The target is the DUF4140 domain-containing protein from Aurantimonas coralicida, possibly a single domain of it.

Target sequence: MTTKRIISLALLVFVAWATNAWADHLRIVFTRGEGSVSIVGPAPEFVARFPTEADALAAILAMDVPANAIDVEIVDKATIPTDHWFRNAWTRAVGGGPIDIDMAKARVIQAQKIEIARRLEIDLLRNEENKARLKGQTANADRHATDRTALEAMNFGAIAASITGAANPTALRAIWPAGLPPQDSR

Starting minibinder, 70 residues: MPPPEFRYFEIYGGPPGYEASVKRYAAYVKSLKDPKDKKKVLKNLKKLLKDDDLTKKEYKEIIKEIKKRM

Computed backbone of the complex, before any changes:
Amino acid sequence: MTTKRIISLALLVFVAWATNAWADHLRIVFTRGEGSVSIVGPAPEFVARFPTEADALAAILAMDVPANAIDVEIVDKATIPTDHWFRNAWTRAVGGGPIDIDMAKARVIQAQKIEIARRLEIDLLRNEENKARLKGQTANADRHATDRTALEAMNFGAIAASITGAANPTALRAIWPAGLPPQDSR
Amino acid sequence: MPPPEFRYFEIYGGPPGYEASVKRYAAYVKSLKDPKDKKKVLKNLKKLLKDDDLTKKEYKEIIKEIKKRM
């Protein structure tokens, strides 16, 4: 009983603080001429100049969205994906609508991210191996060399097959070979 | 009417758009003369990160650009 009351009071205080943050609900979404998706949000200082957030967005739409923008919509920001891993593959249907992921582009992006991460990690491990050998730290140098050699021997055919077989963005992002640095480094 | 940097922020779904947003936001913060305004905008930038309107990498790059030649 007492613990539940304390938690309820903390939630009430947290909700009061979040009320000021909730004035930030709206975004303008549009498609650029080359097909990429852009999102425009109101600066909080600008929103404060208007009776409502919607009024601020209407002003921004009139002044700041490019004249050649395609399928312009004002949406709740909750409809915008929070995972930006495949943001460069974001797409929208002709006529507008929710942001989706072009799986063909996303597969290319995933393959590129793996290869970039692999090349960078191989370089890092080679440098760490060389430093360890110069210091006479043979065990450390051999560990770095083992890890580097495993990345150099990466089975590209198997990875490509997995990428091709991934049915959705969650499954595609999960394809992250052992030995690479964590994906959250983006 | 205030300049664009005081009106909106932009998130691009492509590489050119990403770089443009980072540079525009950094230029906006650098242009602020009142320390109170600068502090408020930096707080709002942290809010954008918390709300997933920015990635962690984008936030770090904006901060890095702001500190460049300050």

Read every structure and binding effect below as a prediction computed from models, not as something measured in a lab.

The first candidate was F9Q/V41N. Phe9 sits in the binder's first strand and Val41 in its second helix. The model couldn't place the starting design on the target with any confidence, so neither residue had contacts worth quoting. Against the target, the F9Q/V41N form was predicted to perform worse than the incumbent, so the starting design stayed. The new Gln9 and Asn41 had no reliable placement either, so the contacts can't explain the drop. Both changes did swap a greasy side chain for a polar one, which may have cost some useful hydrophobic surface.

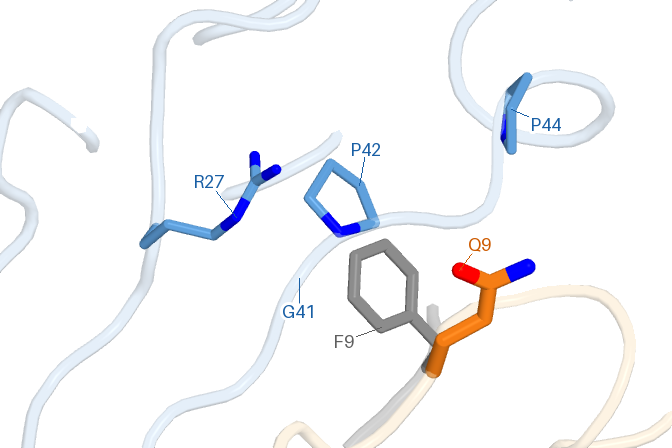
F9Q, with the old side chain in gray, the new one in orange and the target's Arg27, Gly41, Pro42 and Pro44 in blue. These views use one predicted model apiece and draw its polar contacts as dashes; some don't hold up in repeat predictions, and the text doesn't count them.

Next came D53G/L54F, still on the starting design. Both residues sit in the loop after the binder's second helix, and again there were no trustworthy contacts beforehand. Verdict on the D53G/L54F entry: a greatly improved binder, by prediction, and the new incumbent. The complex now had a confident pose, with Phe54 packed against the target's His84 and Gly53 lightly touching Thr82 and His84. An aromatic ring stacking up against a histidine is a plausible contributor, but the two changes arrived together and can't be ranked.

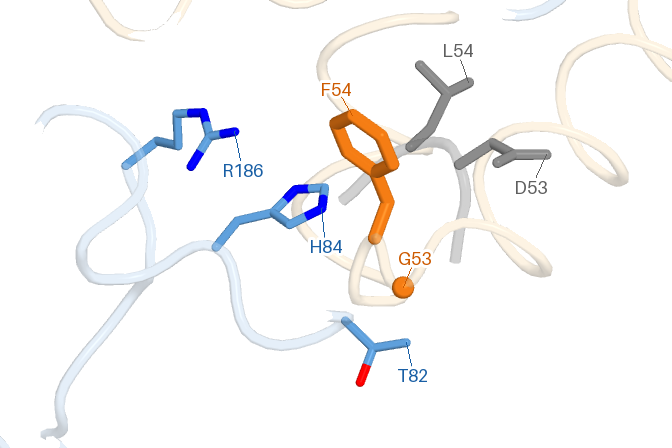
D53G and L54F, with the old binder laid onto the new pose, near the target's Thr82, His84 and Arg186.

Then E10D/D52P. Glu10, in the first strand, made a salt bridge with the target's Arg32, hydrogen-bonded to Ser38 and packed on Ser38 and Val40. Asp52, in helix 2, made a salt bridge with the target's Arg27, and its backbone hydrogen-bonded to His84. If E10D/D52P were made, binding would probably be badly compromised, so the incumbent stayed. Asp10 kept only light contacts around Arg32 and Ser38, while Pro52 packed on Thr82 with no charge to offer Arg27. Phe54 also came off His84. The likely reason is the loss of two salt bridges: aspartate is shorter than glutamate, and proline is neutral.

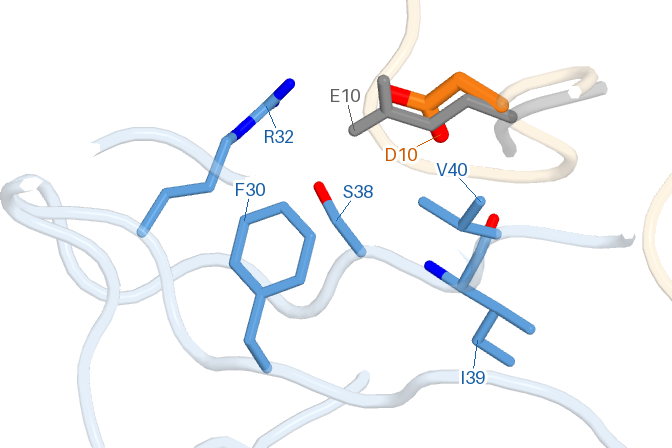
E10D beside the target's Phe30, Arg32, Ser38, Ile39 and Val40.

Y25F/E58L was tried on the same incumbent. Tyr25, in helix 1, only grazed the target's Ala43. Glu58, in helix 3, made a salt bridge with the target's Arg186. My annotation for Y25F/E58L: probably a much worse binder, and not carried forward. The confident pose disappeared, so there were no new contacts to read. Replacing an acid that faces an arginine with neutral leucine is the more obvious suspect, though nothing here separates it from the loss of the tyrosine hydroxyl.

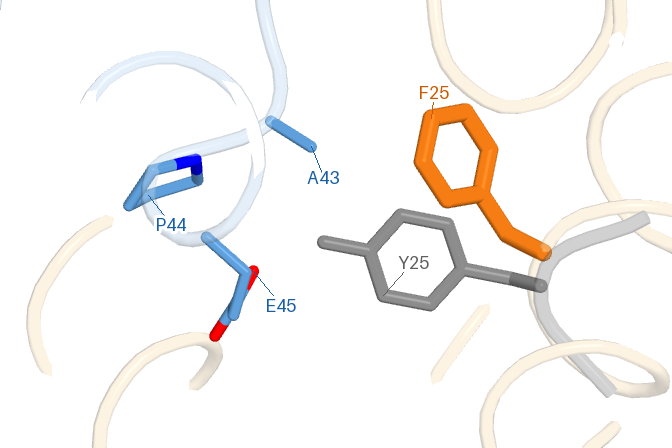
Y25F, laid onto the earlier design's pose, near the target's Ala43, Pro44 and Glu45.

G14D/V41L followed. Gly14, in a loop, lightly touched the target's Asn88, and Val41 packed on the target's Glu45. Following G14D/V41L, the binder was predicted to bind the target more weakly, so the incumbent held. Asp14 gained a hydrogen bond to Ser36 but sat close to Glu34, another negative charge. Leu41 still packed on Glu45. Nearby, Tyr12 left Arg32 for Ile39, His84 and Trp90. Repulsion between the two acids may have outweighed the new hydrogen bond.

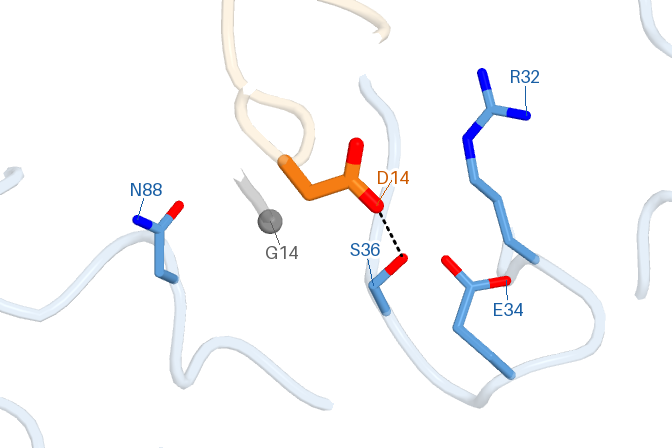
G14D with the target's Arg32, Glu34, Ser36 and Asn88.

The next candidate was E5D/Y18W. Glu5, in the N-terminal loop, made a salt bridge with the target's Arg49. Tyr18, in helix 1, lightly touched the target's Arg87. Against the target, the E5D/Y18W form was predicted to perform better than the incumbent, and it took over. Asp5 kept the salt bridge. Trp18 reached both His84 and Arg87, still lightly, and Ile11 now packed on Trp90, although Asp52 lost its backbone hydrogen bond to His84. Tryptophan's larger aromatic surface may have helped, but the pair was only tested together.

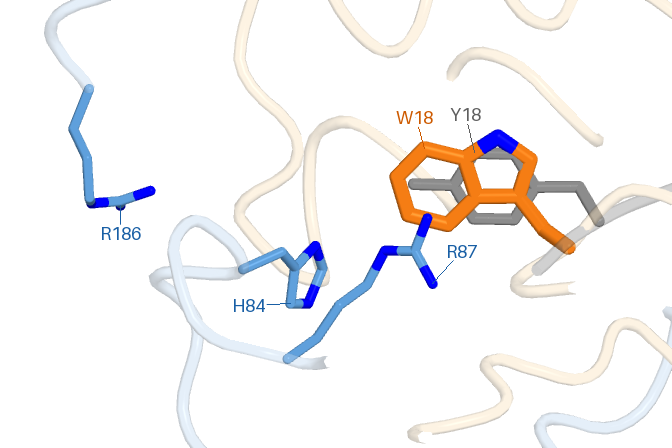
Y18W near the target's His84, Arg87 and Arg186.

W18E/L48S went onto that new incumbent. Trp18 had its light contacts with the target's His84 and Arg87, while Leu48, in helix 2, lightly touched Asp24, Arg27 and Pro42. Verdict on the W18E/L48S entry: an impaired binder, as predicted, so both changes were dropped. Glu18 did form a salt bridge with Arg87, but Ser48 kept only slight contact with Asp24 and Pro44. Ile11 also came away from Trp90, and the Tyr12 backbone lost its hydrogen bond to Arg87. One new salt bridge apparently didn't make up for the lost nonpolar surface.

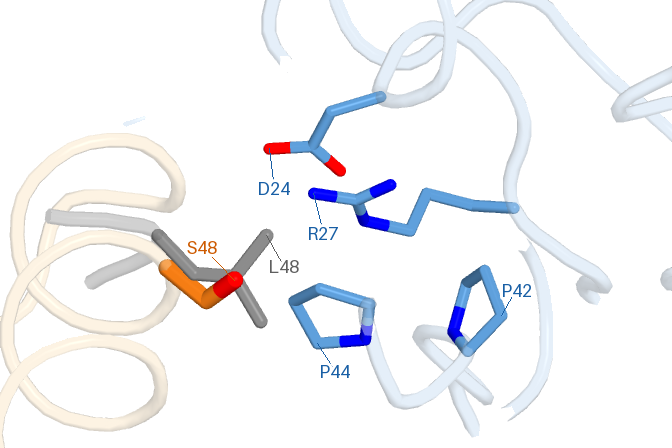
L48S beside the target's Asp24, Arg27, Pro42 and Pro44.

G14N/K40H came next. Gly14 now lightly touched the target's Ser36, Arg87 and Asn88, and Lys40, in helix 2, brushed Glu45. If G14N/K40H were made, binding would probably be compromised, so the incumbent stayed. Asn14 touched only Asn88, and His40 still just brushed Glu45. Next door, Gly13 lost its backbone pairing with the target's Val37, and Tyr12 lost its backbone bond to Arg87. A side chain at position 14 may crowd this loop, though K40H can't be cleared of blame.

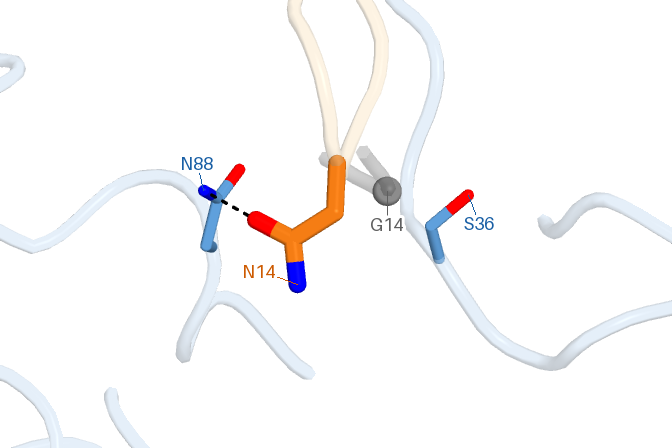
G14N near the target's Ser36 and Asn88.

Y8Q/F54P was another pair on the same incumbent. Tyr8, in strand 1, packed on the target's Val40, Ile60 and Asp64, and Phe54 packed on His84. My annotation for Y8Q/F54P: probably a much worse binder, so it was left behind. Gln8 was still modelled against the same three residues, but without an aromatic ring. Pro54 only skimmed His84, Arg87 and Arg186, and Phe6 lost its packing on Glu45. Giving up two aromatic side chains at once is the simplest explanation.

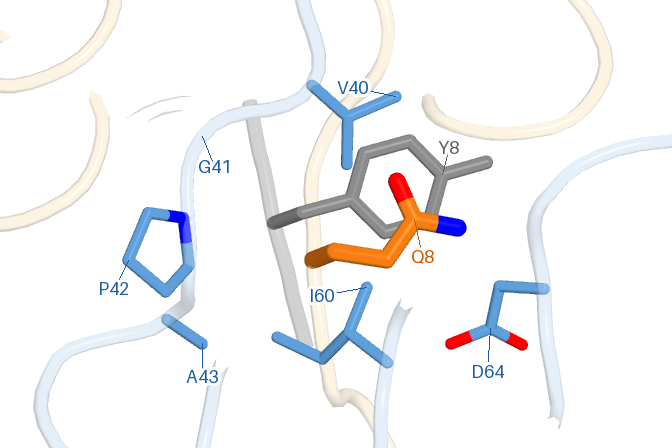
Y8Q with the target's Val40, Gly41, Pro42, Ala43, Ile60 and Asp64.

Then Y12Q/K40Y. Tyr12, in the loop after strand 1, packed on the target's Arg32, and its backbone hydrogen-bonded to Arg87. Lys40 brushed Glu45. Following Y12Q/K40Y, the binder was predicted to bind the target far more weakly, so the incumbent remained. That's despite Tyr40 packing on Glu45 and hydrogen-bonding to it. Gln12 still packed on Arg32, but the backbone bond to Arg87 passed to Ile11, which left Trp90. Losing the aromatic ring at position 12 may matter, but the contacts don't fully account for so large a drop.

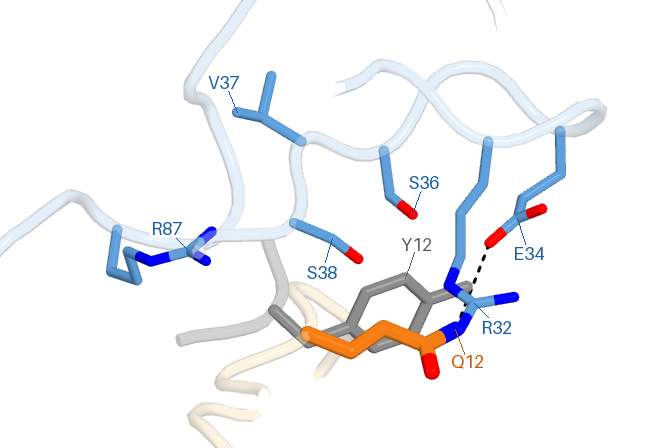
Y12Q with the target's Arg32, Glu34, Ser36, Val37, Ser38 and Arg87.

R7G/G53A came after that. Arg7, in the N-terminal loop, was busy: a salt bridge with the target's Asp64, backbone pairing with Ala43, and packing on Phe46 and Met63. Gly53 lightly touched Thr82 and Arg186. Against the target, the R7G/G53A form was predicted to perform far worse than the incumbent, which stayed. No confident pose survived, so there were no replacement contacts to compare. Glycine can't supply arginine's charge or bulk, which makes R7G the likelier culprit, but G53A was never tried alone.

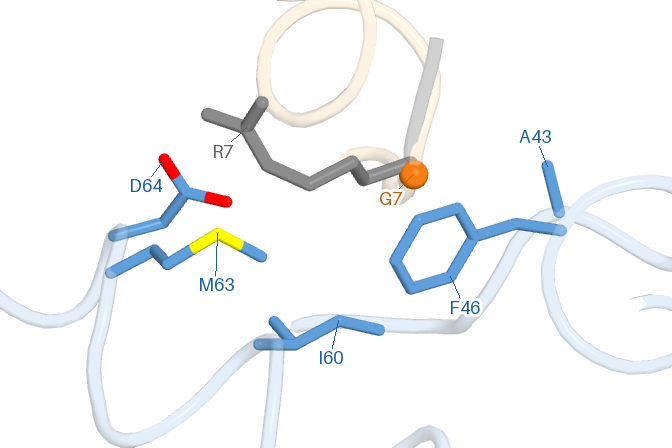
R7G beside the target's Ala43, Phe46, Ile60, Met63 and Asp64.

F6L/L48M was next. Phe6, in the N-terminal loop, packed on the target's Ala43 and Glu45, while Leu48 lightly touched Asp24, Arg27 and Pro42. Verdict on the F6L/L48M entry: an improved binder, by prediction, and the new incumbent. Leu6 held on to Ala43 but let go of Glu45. Met48 packed properly on Arg27 and Gly41. The long, flexible methionine probably fills that spot better than leucine did, though F6L may have contributed too.

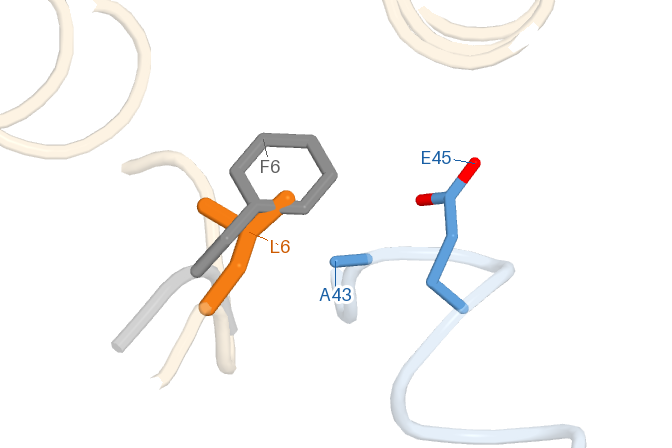
F6L with the target's Ala43 and Glu45.

On that background came Y12L/V41N. Tyr12 packed on the target's Arg32 and Ser38, and Val41 packed on Glu45. If Y12L/V41N were made, binding would probably be severely compromised, so neither was kept. Leu12 still packed on Ser38 but not on Arg32. Asn41 kept its packing on Glu45 and added a hydrogen bond. Gly13 lost its backbone pairing with Val37, even as Asp51 gained a salt bridge with Lys77. Leucine is greasy but not aromatic, so it may be a poorer partner for Arg32.

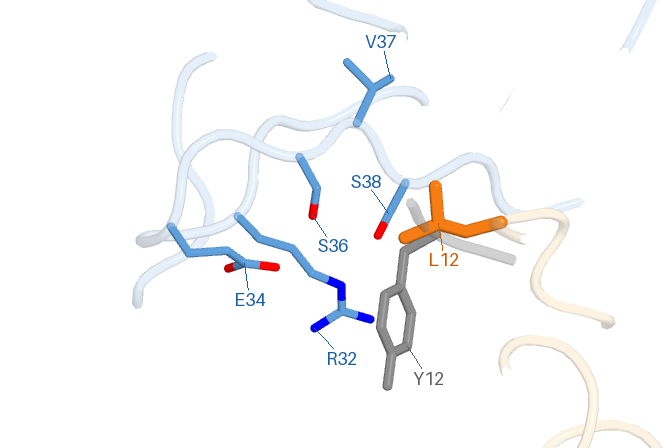
Y12L near the target's Arg32, Glu34, Ser36, Val37 and Ser38.

I11Y/Y12F was tried on the same incumbent. Ile11, in strand 1, paired through its backbone with the target's Ile39 and packed on it. Tyr12 packed on Arg32 and Ser38. My annotation for I11Y/Y12F: probably a better binder, and it became the incumbent. Tyr11 kept the Ile39 contacts and added packing on His84 and Arg87, while Phe12 held Arg32 and Ser38. This came despite the loss of Gly13's pairing with Val37 and Gly53's backbone bond to Arg186. The extra aromatic surface at position 11 is the likeliest gain.

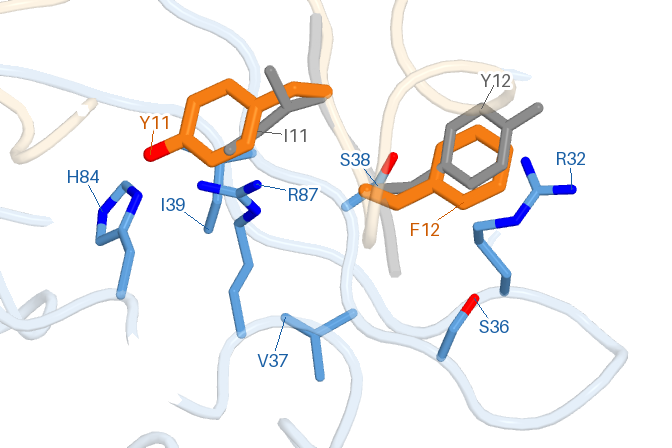
I11Y and Y12F with the target's Arg32, Ser36, Val37, Ser38, Ile39, His84 and Arg87.

V41I/M48Q was tested on that design. Val41 packed on the target's Glu45, and Met48 packed on Arg27 and Gly41. Following V41I/M48Q, the binder was predicted to bind the target about as strongly as before, so the incumbent was kept. Ile41 still packed on Glu45. Gln48 stayed on Arg27 and hydrogen-bonded to Asp24 and to the backbone of Pro42, while Asn44 lost its packing on the target's Pro44. The new polar contacts may simply have balanced what was given up.

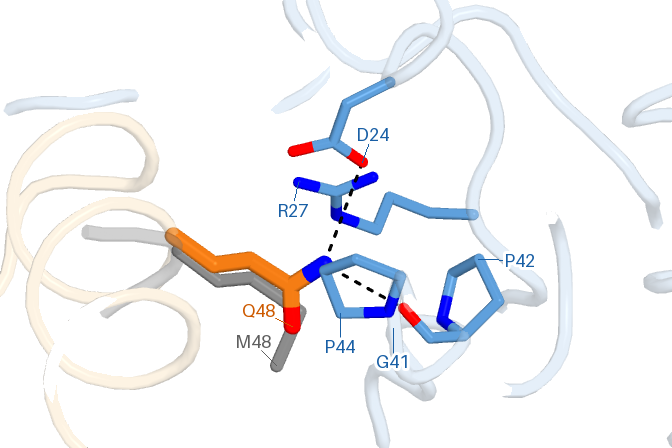
M48Q beside the target's Asp24, Arg27, Gly41, Pro42 and Pro44.

The best design overall was therefore the I11Y/Y12F candidate, predicted to be far better than the starting point. It carries E5D, F6L, I11Y, Y12F, Y18W, L48M, D53G and L54F.

Final sequence: MPPPDLRYFEYFGGPPGWEASVKRYAAYVKSLKDPKDKKKVLKNLKKMLKDDGFTKKEYKEIIKEIKKRM

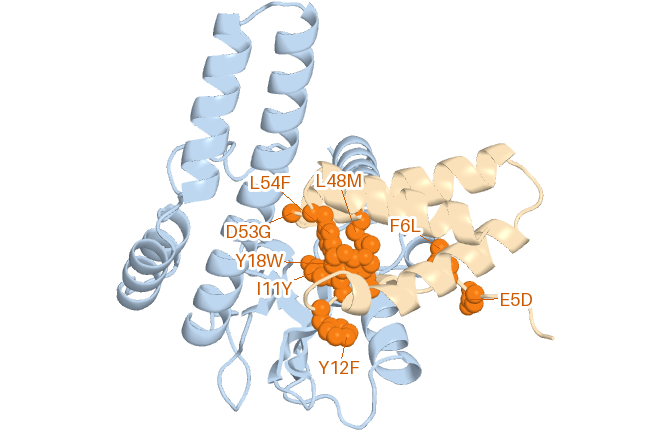
The whole final complex, with the target in pale blue, the binder in pale orange and the side chains that differ from the start as orange spheres.

So what does this target want? The predictions favor a first strand that pairs with the target's Ile39 and Gly41 through its backbone, with aromatics at 8, 11 and 12. They also favor acids facing the target's arginines: Asp5 to Arg49, Glu10 near Arg32, Asp52 to Arg27, and Glu58 to Arg87 in the final model. Arg7 answers the target's Asp64. Keep an aromatic at 54 for His84 and, probably, a large one at 18. Position 48 suits a long side chain, methionine or glutamine, rather than serine. At 41, valine or isoleucine looks safest. I'd avoid side chains at Gly14, shortening Glu10, and proline at 52 or 54. Nearly all of this comes from paired changes, so treat each single-position lesson as a lead, not a rule.